# Nanobody substitutions against a Micrococcaceae carboxypeptidase regulatory-like domain-containing protein

Target sequence: MISGPEDVTMAVWGANGPIEIGANLTVRVGALSRRGESLVGRTVRVVESGGKEVARGALGEEAWPGTALLWTTIVVPVPSEPGLHSWEAHVDASTLAFSIAAVPVPAHALRVLMINTTNLENTPLPGVHVRAGHYAATTDETGRAELSVPKGTHTLHAWKQGYGRVATTMEVHADVEISLATEVLADKDPQYVREHWL

Starting nanobody, numbered sequentially: QVQLVESGGGLVQAGGSLRLSCAASGSIIRYGIVGWYRQAPGKQRELVAAIINGDKTKYADSVKGRFTLSRDNAKNTVYLQMNSLKPEDTAVYYCNVRTSRNYWGQGTQVTVSS

Co-folded model of the target and the binder:
């Protein structure tokens, strides 16, 4: 017997936090008939954003403790595109959306050399905060910092109090080196501070 | 392994022009600090022009408005267009690329006669 869209109450849990691309995600899907029919063995489908089924399972015989939800475990592949994905669980005609946050795996070294060019000098600059999105490091006594970042396009920000701020965009397809320069300036540009430290 | 090769130097009369080229044997131009230095007889090597932070160009005061620095990342080549040359510009010109290593060319002579 097939239930209509409003006849099944559903829950999805276990889709916590960001998940790295290339991994599998284990979720639980629970369901309860509002009409009182048995949902034992009923098919659960997981459907990606474009409508394609990516996994299925069958509701078990016992309810989740403290509830009336029959449930099952479903293993789904993490989407290969980075970002937030809205997928659906289906039992009969009922659906419930849930989110998967797919994140890239850091795979490459991004090596930064910071140079102080005050008065046309060409000296390493230690203590510079370097950031590409959530990836960050600070330059050492030789002016060097290393970030581990995923492949792709990154905007690299560099900041040290008392020095001019730097931002540049770069492509990372393998381990890569970049040299950046700044000068002693009391640059307190509010726009740069907001953009750099967001 | 990576080498820098300068070309385009020579003898020119005051007021004339030269274009220096620096070809890199590896892909170090795009993300390095790239530029030109010069050394006149009896003087220390000095910065002439540099490209920093992607596309920002810096020039020594003595060459501003006369020299133009550019690069071609696809050809791994840096160019220095030198206009309105003066006898004071006479020097050996060196290509430089600063990455984690500091690469120097062998130098090319520029002589400006009065």
């Amino acid at each position: 017997m097939i239930s209509g869209p409003e006849d099944v109450t559903m829950a999805v849990w276990g889709a916590n936090g960001p998940i790295e691309i290339g991994a599998n995600l284990t979720v639980r899907v629970g369901a309860l008939s509002r009409r009182g029919e048995s949902l034992v063995g009923r098919t659960v489908r997981v459907v990606e954003s474009g409508g394609k089924e990516v996994a299925r399972g069958a509701l078990g015989e016992e309810a989740w403790p403290g509830t009336a939800l029959l449930w099952t475990t479903i293993v789904v592949p993490v989407p290969s595109e980075p970002g937030l994905h809205s997928w659906e669980a289906h039992v009969d005609a009922s659906t419930l959306a849930f989110s998967i946050a797919a994140v890239p795996v850091p795979a490459h070294a991004l090596r930064v050399l910071m140079i102080n060019t005050t008065n046309l000098e060409n000296t390493p600059l230690p203590g510079v905060h370097v950031r590409a999105g959530h990836y960050a490091a600070t330059t050492d006594e030789t002016g060097r910092a290393e970030l581990s970042v995923p492949k792709g396009t990154h905007t690299l920000h560099a900041w040290k109090q008392g020095y001019g701020r730097v931002a540049t965009t770069m492509e990372v397809h393998a381990d890569v080196e970049i040299s950046l320069a700044t000068e002693v300036l009391a640059d307190k540009d509010p726009q740069y501070v907001r953009e750099h430290w967001l | 392994q990576v080498q820098l090769v300068e070309s385009g130097g020579g003898l020119v009369q005051a007021g004339g022009s030269l274009r220096l080229s620096c070809a890199a044997s590896g892909s170090i131009i795009r993300y390095g600090i790239v530029g030109w230095y010069r050394q006149a007889p009896g003087k220390q090597r000095e910065l002439v022009a540099a490209i920093i932070n992607g596309d920002k160009t810096k020039y020594a005061d003595s060459v501003k408005g006369r020299f133009t620095l550019s690069r071609d990342n696809a050809k791994n080549t840096v160019y220095l267009q030198m206009n309105s040359l003066k006898p004071e510009d006479t020097a050996v010109y060196y290509c430089n690329v600063r990455t984690s290593r500091n690469y120097w060319g062998q130098g090319t002579q520029v002589t400006v006669s009065s």

All structures and binding outcomes here are computed, not measured, and may be mistaken.

## Candidate 1

Binder T99, in CDR3, grazes target L113, E177 and S179. Is T99Y predicted to bind more strongly, more weakly or about the same?

Result: About the same, so the starting design remains the incumbent. Y99 packs against target E177 and hydrogen-bonds to its backbone and to S179, but binder R98 loses target L113, perhaps offsetting this.

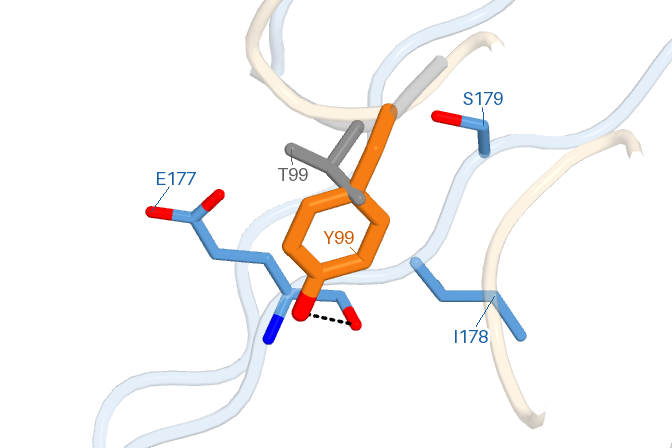
T99Y beside target E177, I178 and S179, with the old side chain gray, the new orange and the target blue. Dashes in these pictures mark polar contacts in a single prediction; the text goes by what most predictions agree on, which may be fewer bonds.

## Candidate 2

Binder K58 (CDR2) bonds to target T117 and E183. In CDR3, R98 contacts target L113, I115, N122 and S179, while S100 hydrogen-bonds to R144 and E177. Is K58Y+R98T+S100Q a predicted improvement or regression?

Result: A large regression, with no reliable binding mode. Losing the K58 salt bridge may contribute, but the substitutions cannot be separated.

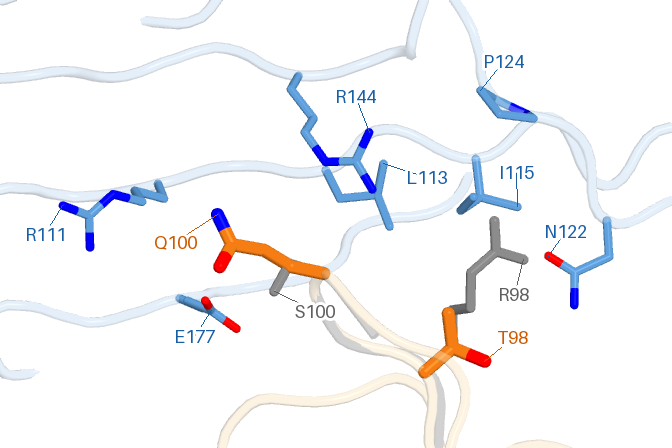
R98T and S100Q overlaid on the earlier pose, near target I115, N122, R144 and E177.

## Candidate 3

Binder G54, in CDR2, only brushes target T168. Does G54I raise predicted affinity?

Result: Yes, and it becomes the incumbent. I54 packs against target I178, and binder N53 gains a backbone hydrogen bond to target T168. The branched side chain probably covers a hydrophobic surface that glycine leaves bare.

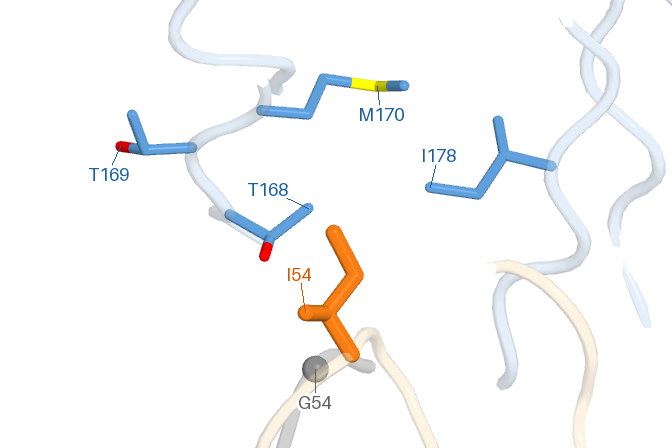
G54I near target T168, M170 and I178.

## Candidate 4

Binder G32 (CDR1) skims target S179, and K56 (CDR2) has no lasting contact. Is G32Y+K56N good or bad for predicted binding?

Result: Good; both carry forward. Y32 packs against and hydrogen-bonds to target E177, while binder I33 gains target S179 and L180 contacts. N56 stays uninvolved, so tyrosine is the likelier contributor, though neither is tested alone.

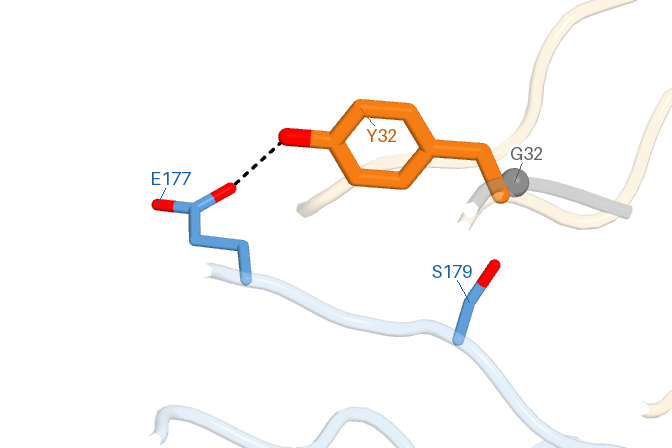
G32Y beside target E177 and S179.

## Candidate 5

Binder N53 (CDR2) packs against target V166 and L180 and hydrogen-bonds to A181's backbone. S100 now only grazes target L113 and R144. Is N53V+S100W predicted to be stronger, weaker or unchanged?

Result: Much weaker. W100 spreads across target R111, V112, R144, A145 and E177, but V53 disengages and binder I54 loses target I178. The added surface apparently cannot replace CDR2's hold.

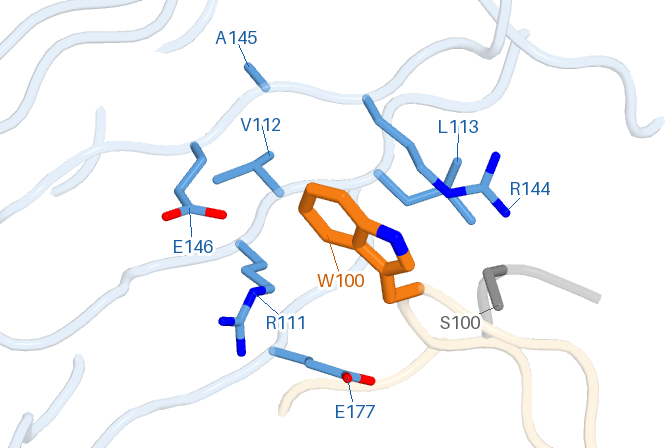
S100W among target R111, V112, R144, A145 and E177.

## Candidate 6

Binder Y32 packs against and hydrogen-bonds to target E177; S100 is peripheral. Does Y32F+S100E improve or regress in predicted binding?

Result: It regresses sharply. F32 keeps the packing without the hydrogen bond, and E100 brings negative charge near target E177. Repulsion is plausible, though not isolated.

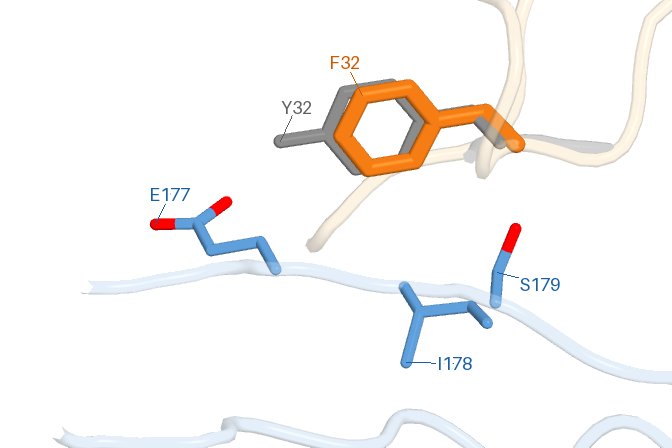
Y32F beside target E177, I178 and S179.

## Candidate 7

Binder I33 (CDR1) packs against target I115 and S179 through A181. R98 contacts target L113, I115, N122 and S179; S100 contributes little. Is I33K+R98D+S100L a predicted affinity gain?

Result: No, a large loss, with no dependable pose. Charged groups on short or buried side chains near target I115 would probably be costly.

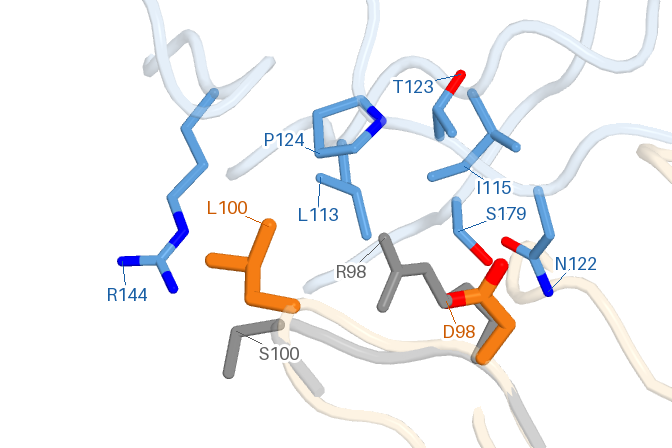
R98D and S100L overlaid on the earlier pose, near target L113, I115, N122 and R144.

## Candidate 8

Binder I54 rests against target T168 and I178. Is the reversion I54G good or bad for modelled binding?

Result: Very bad. Glycine merely brushes target T168. This lone substitution supports the value of isoleucine's hydrophobic packing.

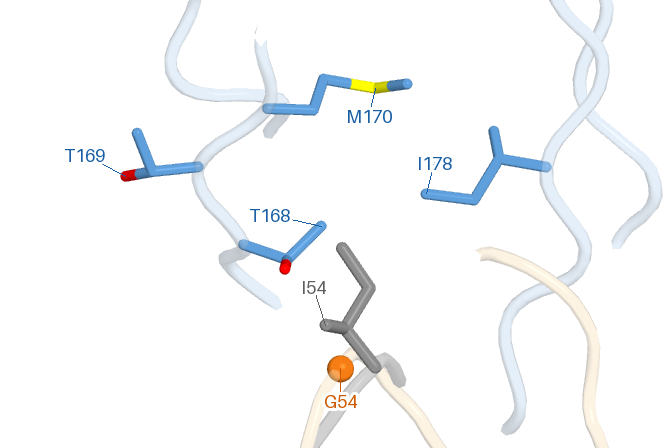
I54G near target T168, M170 and I178.

## Candidate 9

Binder I33 lies against target I115 and S179 through A181, I52 (CDR2) against A181, and I54 against T168 and I178. Is I33P+I52F+I54L predicted to be stronger, weaker or unchanged?

Result: Far weaker, and the pose is uncertain. Proline lacks a backbone NH and may disrupt the hydrogen bond to target S179; the other shape changes could also matter.

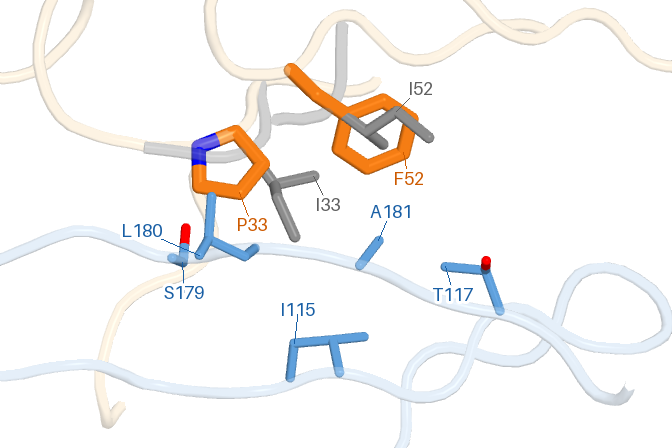
I33P and I52F overlaid on the earlier pose, near target I115, T117, S179 and A181.

## Candidate 10

Binder T99 now grazes only target L113. On this incumbent, is T99Y a predicted improvement or regression?

Result: Neither, so T99 stays. Y99 packs against target L113 and E177 through S179, but binder Y37 (framework) loses its hydrogen bond to target N122, and K58 its salt bridge to target E183. Gains and losses seem to cancel.

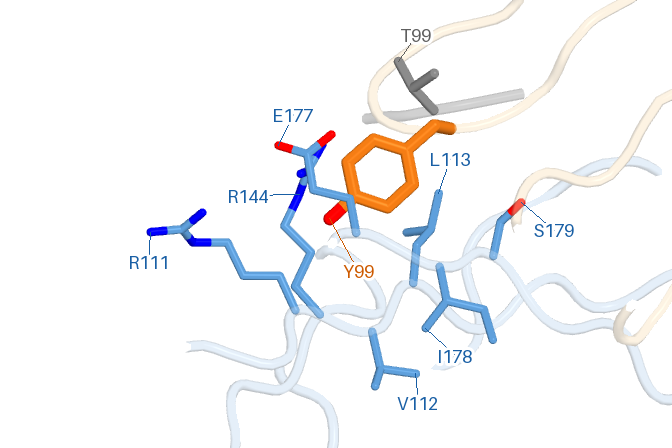
T99Y among target L113, E177, I178 and S179.

## Candidate 11

Binder Y32 engages target E177, I54 meets T168 and I178, and T99 skims L113. Does Y32G+I54G+T99V raise predicted affinity?

Result: No, it lowers it. Neither glycine holds a contact, V99 adds little, and binder I33 loses target L180 and A181. The contacts do not explain why this is milder than I54G alone.

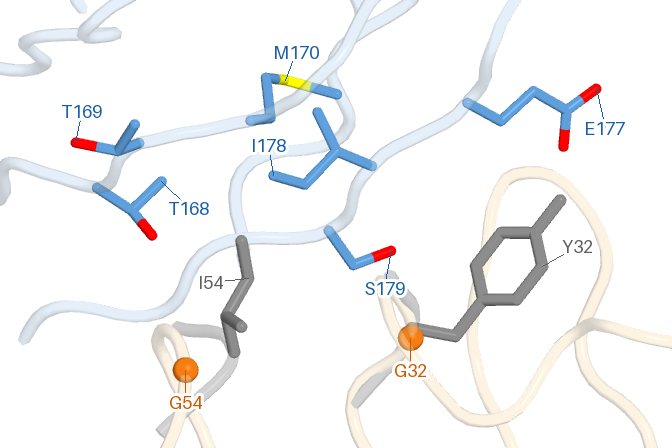
Y32G and I54G near target T168, E177 and I178.

## Candidate 12

Binder Y31 (CDR1) packs against target M170, V176 and I178 and hydrogen-bonds to the backbones of E171 and S179. N53 holds target V166, L180 and A181; R98 spans L113, I115, N122 and S179. Is Y31Q+N53F+R98K good or bad for predicted binding?

Result: Very bad; no convincing pose emerges. Glutamine probably covers the hydrophobic patch poorly, but any of these substitutions could be responsible.

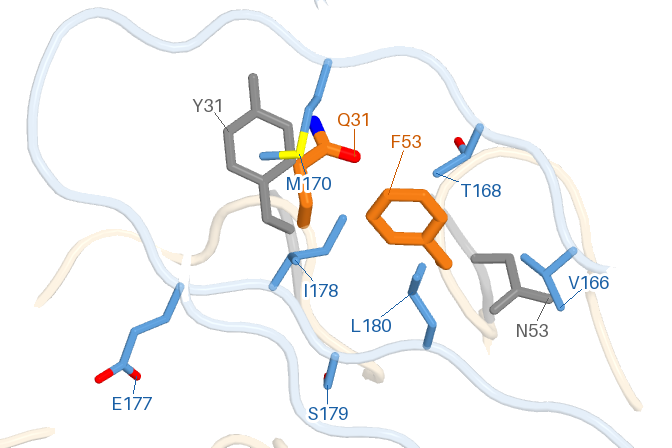
Y31Q and N53F overlaid on the earlier pose, near target V166, M170, I178 and L180.

## Candidate 13

Binder Y31 covers target M170, V176 and I178, K58 bonds to T117 and E183, and R98 reaches L113, I115, N122 and S179. Is Y31D+K58W+R98N predicted to be stronger, weaker or unchanged?

Result: Much weaker, without a trustworthy pose. Aspartate likely suits the hydrophobic patch badly, and tryptophan cannot form the salt bridge.

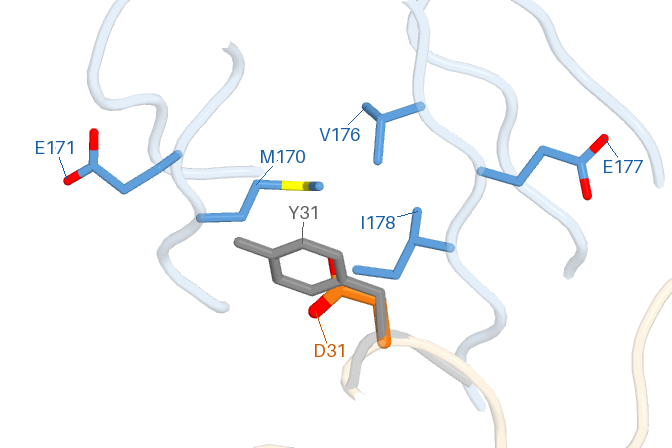
Y31D overlaid on the earlier pose, near target M170, E171, V176 and I178.

## Candidate 14

Binder I52 touches target A181, while T57 (CDR2) has no steady partner. R98 packs against target L113 and I115 and hydrogen-bonds to N122 and S179. Is I52H+T57I+R98I a predicted improvement or regression?

Result: An improvement, and the new incumbent. H52 adds packing against target T117; I57 stays uninvolved. I98 packs against target I115 and N122 and keeps the backbone bond to S179. A compact hydrophobe may fit better than arginine, but credit cannot be divided.

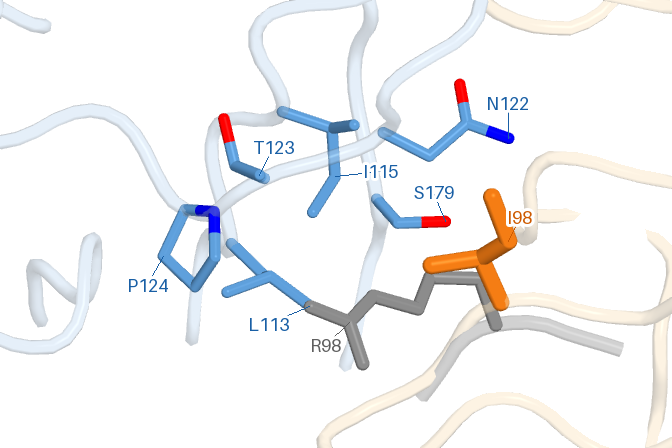
R98I near target L113, I115, N122 and S179.

## Candidate 15

Binder Y32 packs against and hydrogen-bonds to target E177; I98 meets I115, N122 and S179. Does Y32F+I98V raise predicted affinity?

Result: No, it is about level, and the incumbent stays. F32 packs against target E177 and I178, and V98 keeps isoleucine's contacts. The hydroxyl looks dispensable, pointing toward S100E as candidate 6's problem.

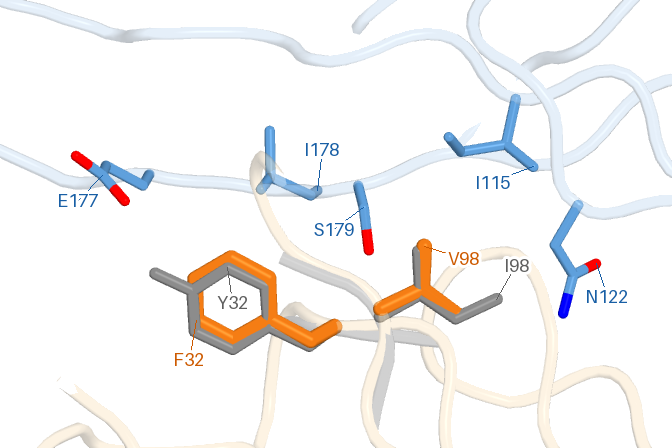
Y32F and I98V near target I115, N122, E177 and I178.

## Candidate 16

Binder N53 packs against target V166 and L180 and hydrogen-bonds to T168 and A181; S100 grazes L113 and R144. Is N53F+S100E good or bad for predicted binding?

Result: Very bad, with no reliable pose. Phenylalanine cannot make asparagine's side-chain hydrogen bond, and glutamate may again repel target E177.

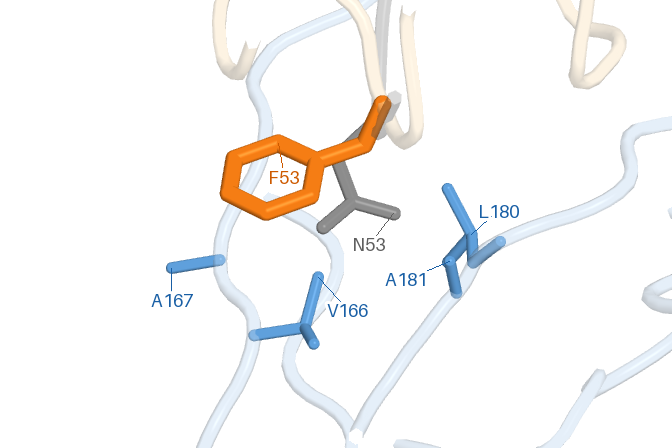
N53F overlaid on the earlier pose, near target V166, L180 and A181.

## Candidate 17

Binder I98 contacts target I115, N122 and S179, while T99 and S100 skim L113. Is I98K+T99V+S100L predicted to be stronger, weaker or unchanged?

Result: Far weaker, and the binding mode is unresolved. Lysine may fit poorly beside target I115, although arginine is tolerated there and L100 is equally suspect.

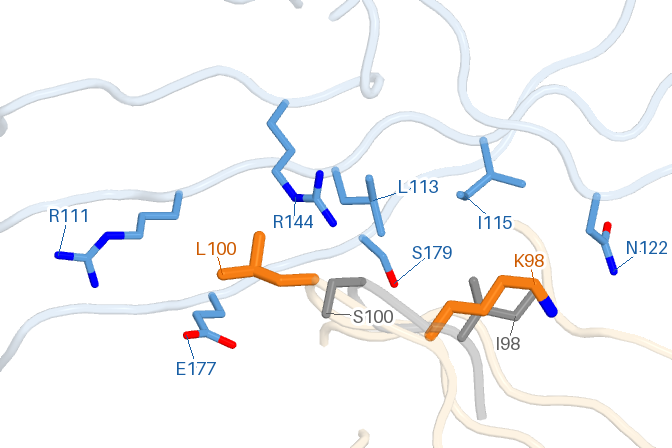
I98K and S100L overlaid on the earlier pose, near target I115, N122, R144 and E177.

## Candidate 18

Binder N53 contacts target V166, T168, L180 and A181; I54 meets T168 and I178. Is N53F+I54Y a predicted improvement or regression?

Result: A large regression, lacking a credible pose. Adjacent aromatic rings probably crowd this snug site.

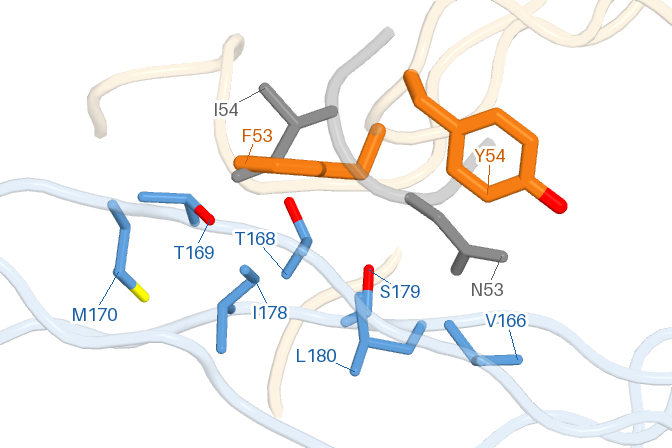
N53F and I54Y overlaid on the earlier pose, near target V166, T168, I178 and L180.

## The final design

Candidate 14 is the best overall, carrying G32Y+I52H+G54I+K56N+T57I+R98I. It is predicted to bind far better than the start, with a confidently modelled interface.

Final sequence: QVQLVESGGGLVQAGGSLRLSCAASGSIIRYYIVGWYRQAPGKQRELVAAIHNIDNIKYADSVKGRFTLSRDNAKNTVYLQMNSLKPEDTAVYYCNVITSRNYWGQGTQVTVSS

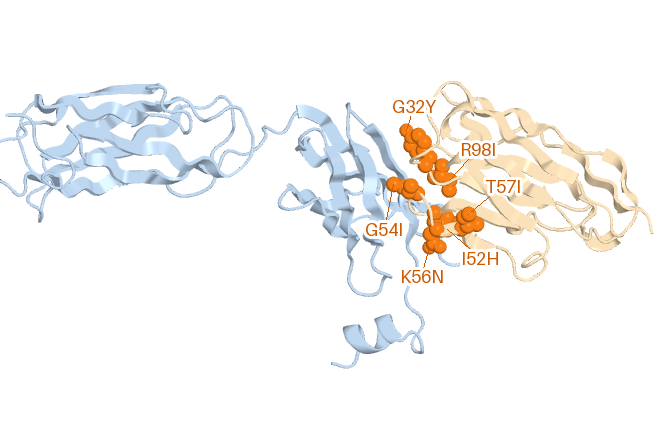
The final complex, with the target pale blue, the binder pale orange and changed side chains as orange spheres.

## What the target wants

The predictions favor a binder gripping the target's V176–A181 strand, with binder positions 31, 33 and 98 making backbone hydrogen bonds to target S179. They favor Y31 over target M170, V176 and I178, an aromatic ring at binder 32 against target E177, and I33 and a branched hydrophobe at 98 against target I115.

In CDR2, they favor N53 bonding to target A181's backbone, with H52 reaching target T117. I54 against target T168 and I178 has the clearest individual support. Framework Y37 and L47 meet target N122 and L120.

Tyrosine at binder 99 brings no predicted gain. The predictions argue against glycine at 54 and, from combined substitutions only, against replacing Y31, I33 or N53, or putting acidic or larger residues at 100.